# Antibody recognition of a DUF2508 domain-containing protein from Paenibacillus

Target: MEYKRELYAEVVNALKEWERARIAFQEAVGHDEVDVAIYTLEAAERRYQIQLKAAKQAQVDWDAFRNGSYFGESS

Starting antibody Fv, numbered sequentially along each chain: VH: QVQLVQSGAEVKKPGASVKVSCKASGYDPFSPVVNWVRQATGQGLEWMGGMITILGETGYAQKFQGRVTMTTNTAISTAYMELSSLRSEDTAVYYCVRHEYRLRRRKLLEIFDPWGQGTLVTVSS VL: QSVLTQPPSASGTPGQRVTISCSGSSSKTGRYYISWYQQLPGTAPKLLIYSNNNRASGVPDRFSGSKSGTSASLAIGGLQSEDEADYYCAAYDYRTSYYAVFGGGTRLTVL

This is the structural model for those sequences.
């Protein structure tokens, strides 16, 4: 359970980083900002791929963690 | 390559609800967003809402706010759109559409493809 | 409220170049990206152009897109009889990755 929750959290974090990197690339102005944004986006895309694969291999229950029923039990 | 297969046609009475499913088949590693679009007979395309599937975050078009709910069952790679309080004006073909993005050769590819085959929902008295 | 306006119809003869316009209100200018879709009768729409001017995989190079300000265009060169279809533009906000609005559609007739 703890291991699967950690994998879920890593996928969520990686997805959010990928989305931020995409938006940063779309909004970059100037050669240097575009260059940094490209490298950042490539790294974020790769990290998301890796985290998603690990979570799928471990059979993470996305619906349980995503809908908050597990995390909301103790609140 | 990913294919989206939707549930079959439905006939509903006014006031009922309909839940359309959209199952991704084949390899689908990077489909973070799904959109739902409908088309009444002889009419144009109308966006209903979208969902960031892994996060469970939704955004609904104002016209459907309060009547539409979008959910997923990730274990079977299926997204759902439920529309309640149906009226005759809701008679349409309902499509799911996958969105993905990736960086290739310093270009950001933002692709709204593939589309599901469509689900005809008929609302009649 | 954002609206994308397309001509309701367009026509051409085989071999001609046809242009379909898509113009929007200024309520979300600068954040919209435009995509274009072909819809044959009884089928789901098929993506032709994304991010204003990029052809989707497998789309012939005689299809091209452009955008200037709040106005966008789909051009179809070397018109063929199989190009007879409905064509839609769509706008999306790249920050949310949701569609914002679809154009009303253009029915292209090949004479």

All structures and outcomes here are computed predictions, with no laboratory measurement behind them.

## Heavy-chain isoleucine 52 to glutamine, light-chain tyrosine 33 to isoleucine

Following these edits, the target is predicted to be bound better than by the starting design, and the variant becomes the incumbent. In CDR-H2, Gln52 only grazes target Leu15, as isoleucine did. In CDR-L1, the smaller Ile33 still rests against target Gln26. A new backbone hydrogen bond from heavy-chain Ile54 to target Tyr8 may contribute, though contacts are lost elsewhere.

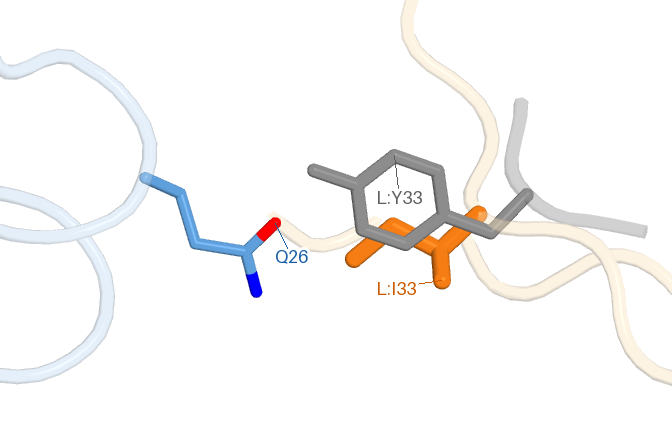
Light-chain tyrosine 33 to isoleucine beside target Gln26, with the old side chain gray, the new orange and the target blue. Here and below, any dashes link polar atoms that lie close in one sampled model; the text goes by what most predictions agree on, which may be fewer bonds.

## Heavy-chain tyrosine 101 to phenylalanine, light-chain isoleucine 33 to leucine

Given this pair, the model expects essentially unaltered binding, and the incumbent stands. Phe101 in CDR-H3 retains tyrosine's packing against target Trp18 and Arg22, suggesting that the hydroxyl is dispensable. Leu33 loosens against target Gln26, and heavy-chain Glu110 loses its salt bridge to target Arg22.

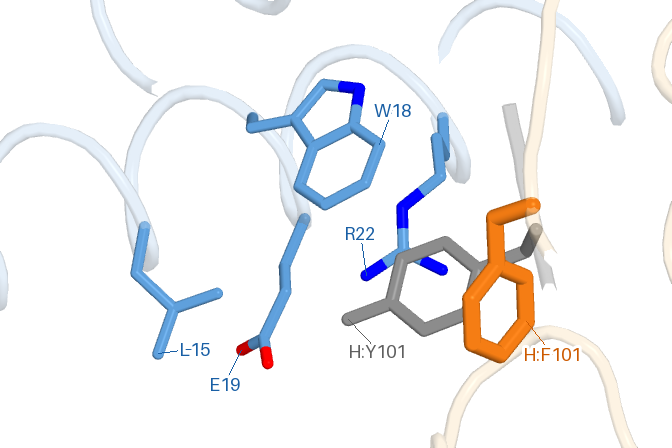
Heavy-chain tyrosine 101 to phenylalanine, with target Leu15, Trp18, Glu19 and Arg22.

## Heavy-chain threonine 53 to proline, lysine 107 to glutamine

This variant is predicted to bind better and is carried forward. Pro53 preserves the backbone hydrogen bond to target Arg66 and may stiffen CDR-H2. Position 107 in CDR-H3 has no lasting target contact with either residue. Heavy-chain Phe30 and Ser31 gain hydrogen bonds to target Tyr48 and Lys56, respectively, perhaps outweighing losses elsewhere.

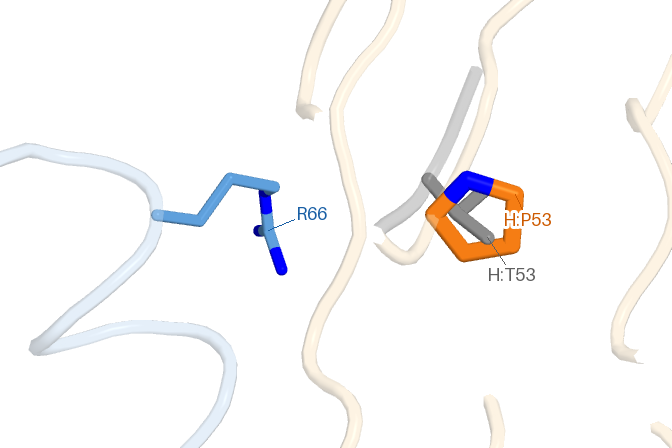
Heavy-chain threonine 53 to proline, with target Arg66.

## Heavy-chain serine 31 to proline, arginine 102 to glutamate

Following these edits, predicted binding falls below the incumbent's, and both are dropped. Proline lacks the hydroxyl with which Ser31 in CDR-H1 can bond to target Lys56, and Glu102 in CDR-H3 gives up arginine's packing on target Trp18. Both loops also lose backbone hydrogen bonds to the target, so either edit could be responsible.

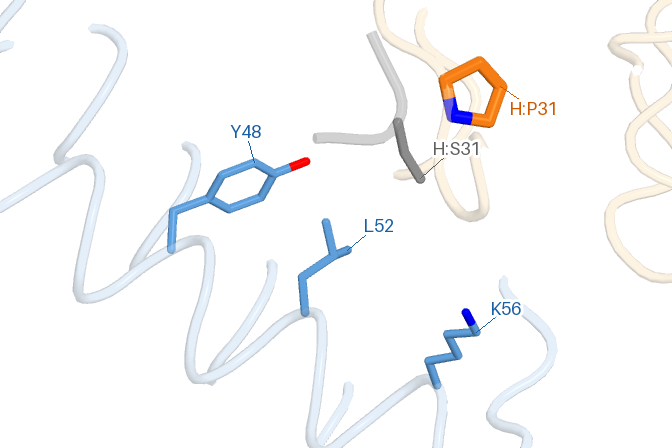
Heavy-chain serine 31 to proline, with target Tyr48, Leu52 and Lys56.

## Heavy-chain tyrosine 27 to glycine, phenylalanine 30 to tryptophan

Given these CDR-H1 edits, the model expects diminished binding, and the incumbent remains. Phe30 lies against target Trp18, Tyr48 and Gln49, whereas Trp30 merely brushes Tyr48 and Leu52. Gly27 loses a faint contact with target Lys53, and the loop's hydrogen bonds to Lys56 disappear. The larger ring may fit poorly, or glycine may loosen the loop.

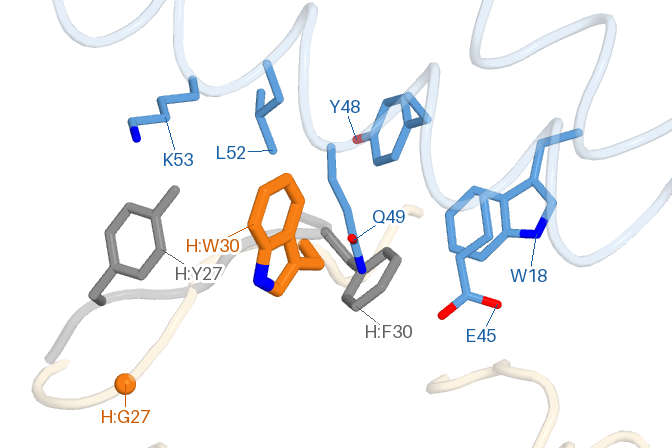
Heavy-chain phenylalanine 30 to tryptophan and tyrosine 27 to glycine, with target Trp18, Glu45, Tyr48, Gln49, Leu52 and Lys53.

## Heavy-chain proline 29 to arginine, tyrosine 101 to tryptophan, light-chain arginine 95 to isoleucine

Predicted binding improves, making this variant the incumbent. Tyr101 had engaged only target Arg22, while the broader Trp101 covers Trp18, Glu19, Arg22 and Leu41. The salt bridge from heavy-chain Glu110 to Arg22 also returns. Arg29 in CDR-H1 has no persistent contact yet, and Ile95 in CDR-L3 forfeits a salt bridge to target Glu27. Tryptophan is the likeliest contributor, although it is not tested alone.

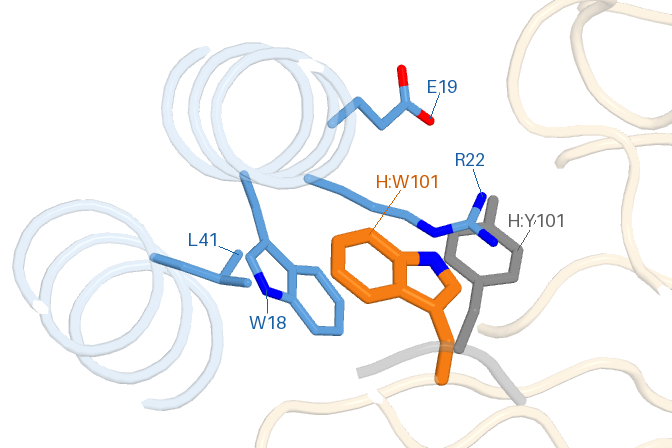
Heavy-chain tyrosine 101 to tryptophan, with target Trp18, Glu19, Arg22 and Leu41.

## Heavy-chain isoleucine 111 to phenylalanine, light-chain threonine 96 to isoleucine

Following these edits, the target is predicted to be bound better than by the incumbent, and both are kept. Neither position, in CDR-H3 and CDR-L3 respectively, holds the target before or after, and heavy-chain Trp101 slips off target Leu41. The contacts do not explain the gain.

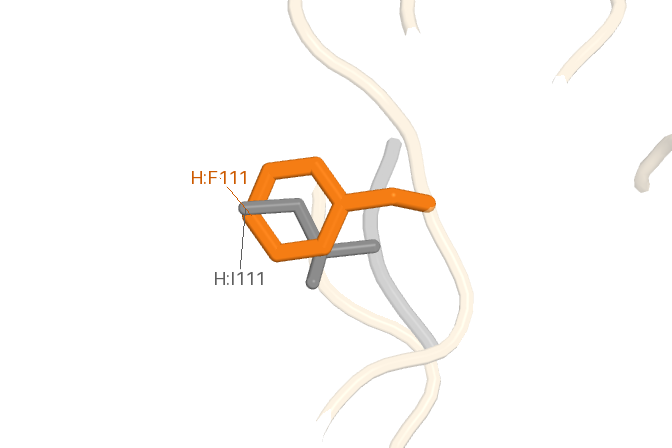
Heavy-chain isoleucine 111 to phenylalanine, with no target residue near enough to draw.

## Heavy-chain leucine 55 to phenylalanine, light-chain tyrosine 94 to alanine

Given this pair, the model expects weaker binding, so neither is retained. Phe55 in CDR-H2 covers target Val12, Leu15 and Lys16, as leucine does. Alanine in CDR-L3, however, surrenders tyrosine's packing across target Arg22, Ile23, Gln26 and Glu27, and its hydrogen bond to Glu27. That loss is the more evident explanation.

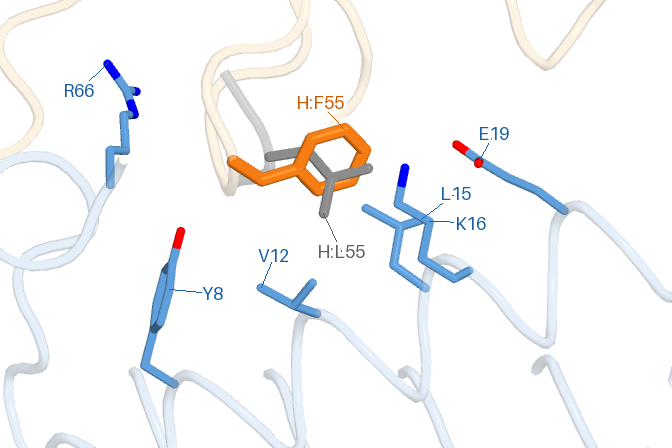
Heavy-chain leucine 55 to phenylalanine, with target Tyr8, Val12, Leu15, Lys16, Glu19 and Arg66.

## Heavy-chain arginine 29 to lysine, leucine 103 to glycine

This variant is predicted to bind far worse and is set aside. In the incumbent, Arg29 now hydrogen-bonds to target Gln49, which lysine fails to do. Leu103 in CDR-H3 nestles against target Ile38, Leu41 and Glu42, with its backbone bonded to Glu45. Glycine leaves only glancing contacts, probably sacrificing both nonpolar burial and loop rigidity.

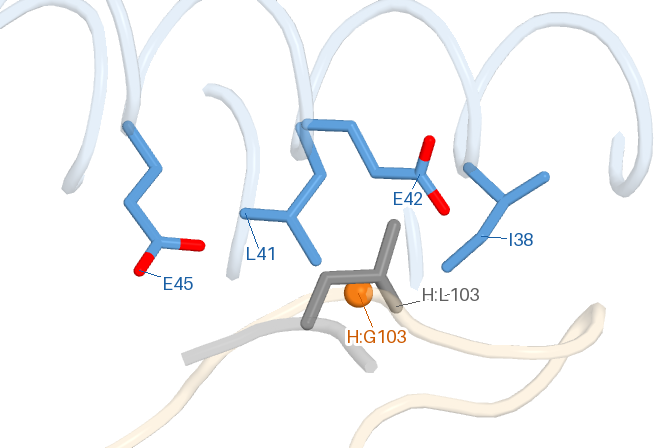
Heavy-chain leucine 103 to glycine, with target Ile38, Leu41, Glu42 and Glu45.

## Heavy-chain aspartate 28 to valine, light-chain tyrosine 92 to histidine, tyrosine 98 to isoleucine

Following these edits, predicted binding is poorer than the incumbent's, and all are discarded. Val28 in CDR-H1 keeps the backbone hydrogen bond to target Lys56 but cannot form aspartate's salt bridge. In CDR-L3, His92 loses the packing on target Arg22 and Ile98 the hydrogen bond to target Glu19. Their separate costs are unresolved.

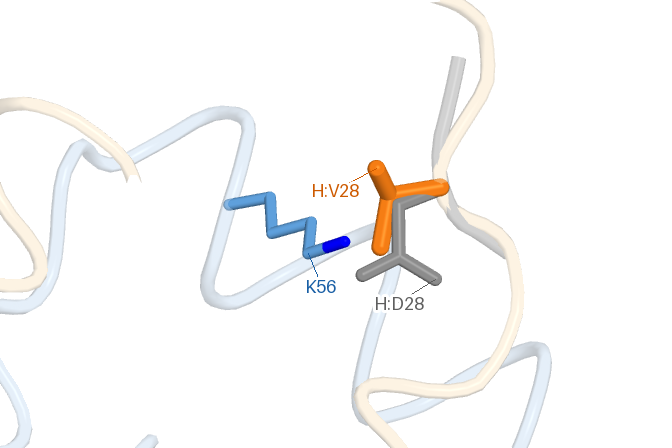
Heavy-chain aspartate 28 to valine, with target Lys56.

## Heavy-chain leucine 55 to phenylalanine, light-chain tyrosine 94 to phenylalanine

Given these edits, the model expects reduced binding, and the incumbent holds. Phe55 again matches leucine's contacts. Phe94 retains only target Arg22, suggesting that tyrosine's hydroxyl secures the ring by bonding to Glu27. Salt bridges to target Lys16 and Lys56 also vanish. Because both variants at position 94 carry Phe55, it may share the blame.

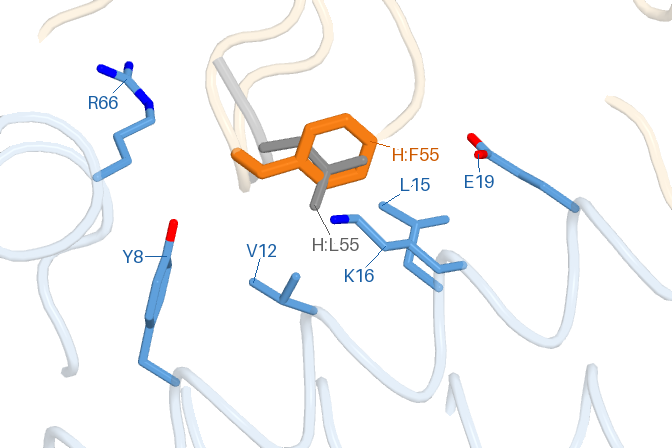
Heavy-chain leucine 55 to phenylalanine, with target Tyr8, Val12, Leu15, Lys16, Glu19 and Arg66.

## Heavy-chain aspartate 28 to arginine, proline 53 to alanine

Predicted binding is much weaker, and the variant is rejected. Arg28 loses both the salt bridge and the backbone bond to target Lys56, plausibly through charge repulsion, and neighboring heavy-chain Phe30 and Ser31 shed contacts. Ala53 keeps the backbone bond to target Arg66, though proline's rigidity may be missed.

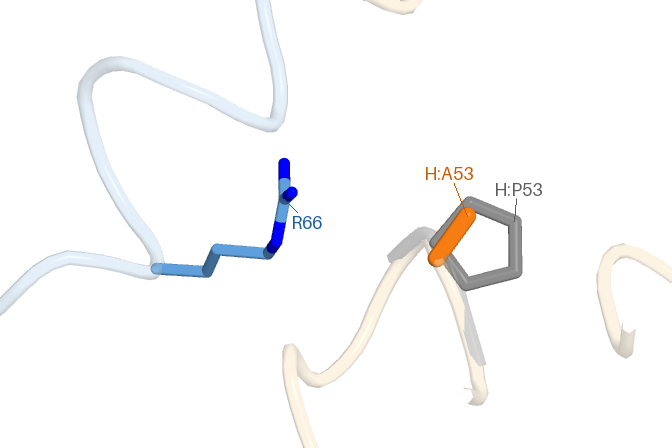
Heavy-chain proline 53 to alanine, with target Arg66.

## Heavy-chain arginine 29 to leucine, glycine 56 to glutamate, light-chain arginine 31 to glutamine

Following these edits, the target is predicted to be bound far worse, leaving the incumbent in place. Leu29 loses the hydrogen bonds to target Gln49, and Gln31 in CDR-L1 loses arginine's bonds to the backbone of target Gln26 and Glu27. Heavy-chain Phe30 shifts away from target Trp18 and Glu45. Glu56 in CDR-H2 gains a salt bridge to target Arg66, evidently without compensating.

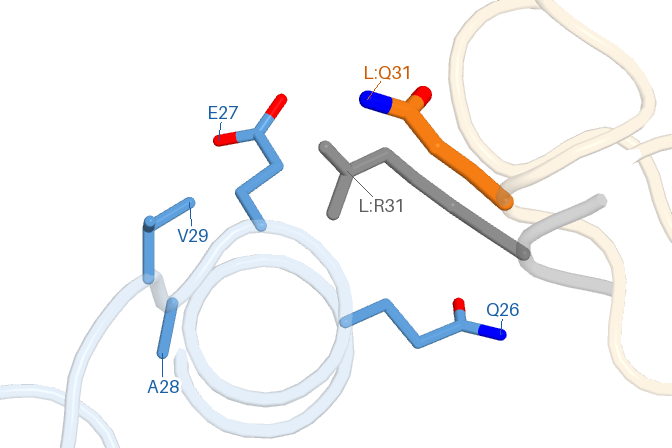
Light-chain arginine 31 to glutamine, with target Gln26, Glu27, Ala28 and Val29.

## Heavy-chain serine 31 to proline, light-chain isoleucine 33 to threonine

Given this pair, the model expects greatly diminished binding, and neither edit is kept. Pro31 abandons target Leu52 and Lys56, while Thr33 loses only a marginal contact with target Gln26. As in the earlier Pro31 variant, heavy-chain Phe30 loses its backbone bond to target Tyr48, suggesting that proline distorts CDR-H1.

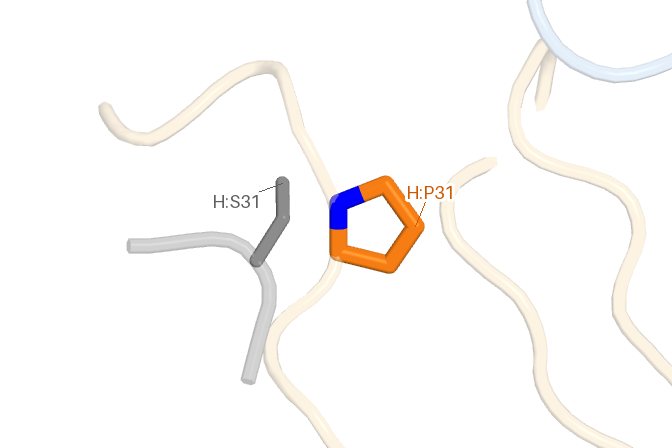
Heavy-chain serine 31 to proline, with the old binder laid onto the new pose and no target residue near enough to draw.

## Heavy-chain arginine 106 to glycine, light-chain isoleucine 95 to leucine

This variant is predicted to bind about equally well, so the incumbent stays. Gly106 in CDR-H3 gives up a salt bridge to target Asp35 and close packing on Ile38, while heavy-chain Leu103 picks up target Phe25. Position 95 skims target Glu27 with either residue. The salt bridge appears expendable.

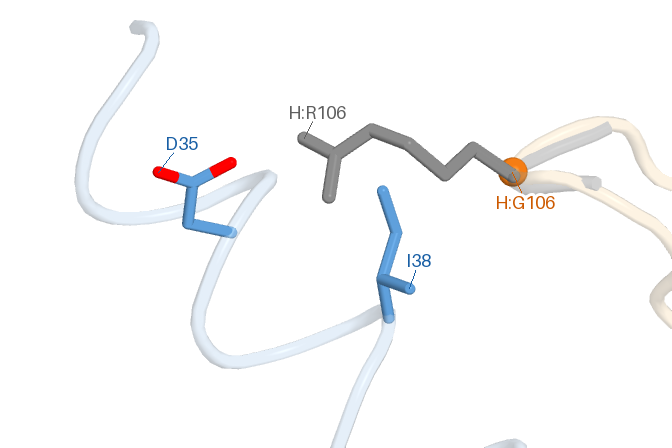
Heavy-chain arginine 106 to glycine, with target Asp35 and Ile38.

## Heavy-chain arginine 106 to serine, glutamate 110 to isoleucine

Following these CDR-H3 edits, predicted binding drops below the incumbent's, and both are dropped. Ser106 loses the same contacts as glycine, and Ile110 cannot pair with target Arg22. Since glycine was tolerated, suspicion falls on Ile110. Earlier variants lost that salt bridge without penalty, however, so the cost may involve accompanying losses, such as light-chain Tyr92 leaving Arg22.

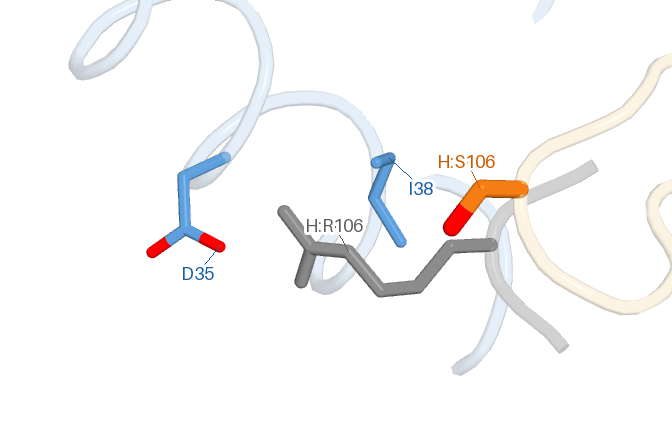
Heavy-chain arginine 106 to serine, with target Asp35 and Ile38.

## What the target wants from a binder

The best design is predicted to bind far better than the start, through a confidently modelled interface. It carries heavy-chain Arg29, Gln52, Pro53, Trp101, Gln107 and Phe111, and light-chain Ile33, Ile95 and Ile96.

Final sequence: VH: QVQLVQSGAEVKKPGASVKVSCKASGYDRFSPVVNWVRQATGQGLEWMGGMQPILGETGYAQKFQGRVTMTTNTAISTAYMELSSLRSEDTAVYYCVRHEWRLRRRQLLEFFDPWGQGTLVTVSS VL: QSVLTQPPSASGTPGQRVTISCSGSSSKTGRYIISWYQQLPGTAPKLLIYSNNNRASGVPDRFSGSKSGTSASLAIGGLQSEDEADYYCAAYDYIISYYAVFGGGTRLTVL

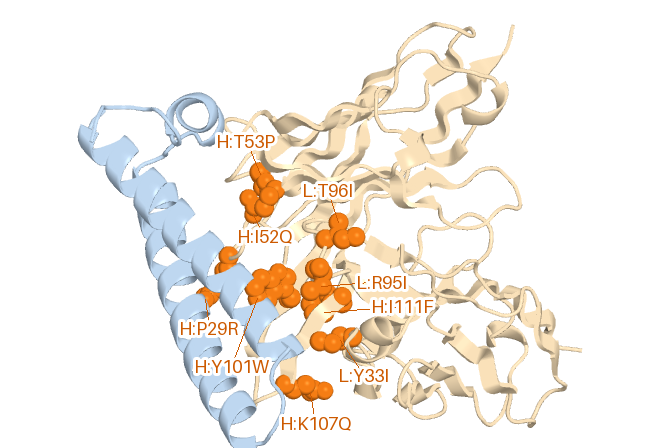
The final complex, with the target pale blue, the binder pale orange and side chains that differ from the start as orange spheres.

The predictions favor nonpolar and aromatic side chains against the target's helices: heavy-chain Phe30 by target Trp18 and Gln49, Ile54 and Leu55 over Leu15, Trp101 across Trp18 and Arg22, and Leu103 against Ile38 and Leu41. Target Arg22 is a hub, also met by heavy-chain Leu108 and Glu110 and light-chain Tyr92 and Tyr94.

Favored polar partners include heavy-chain Asp28 and Ser31 for target Lys56, heavy-chain Arg29 for Gln49, and light-chain Arg31 and Tyr94 around Glu27. Heavy-chain framework residues Thr72 and Thr74, left untested, hydrogen-bond to target Asp63. Heavy-chain position 106 and light-chain position 95 appear more permissive.

With the caveat that every edit was tested in combination, the predictions disfavor proline at heavy-chain 31, a positive charge at 28, tryptophan at 30 and glycine at 103, as well as trimming light-chain Tyr94 or Arg31.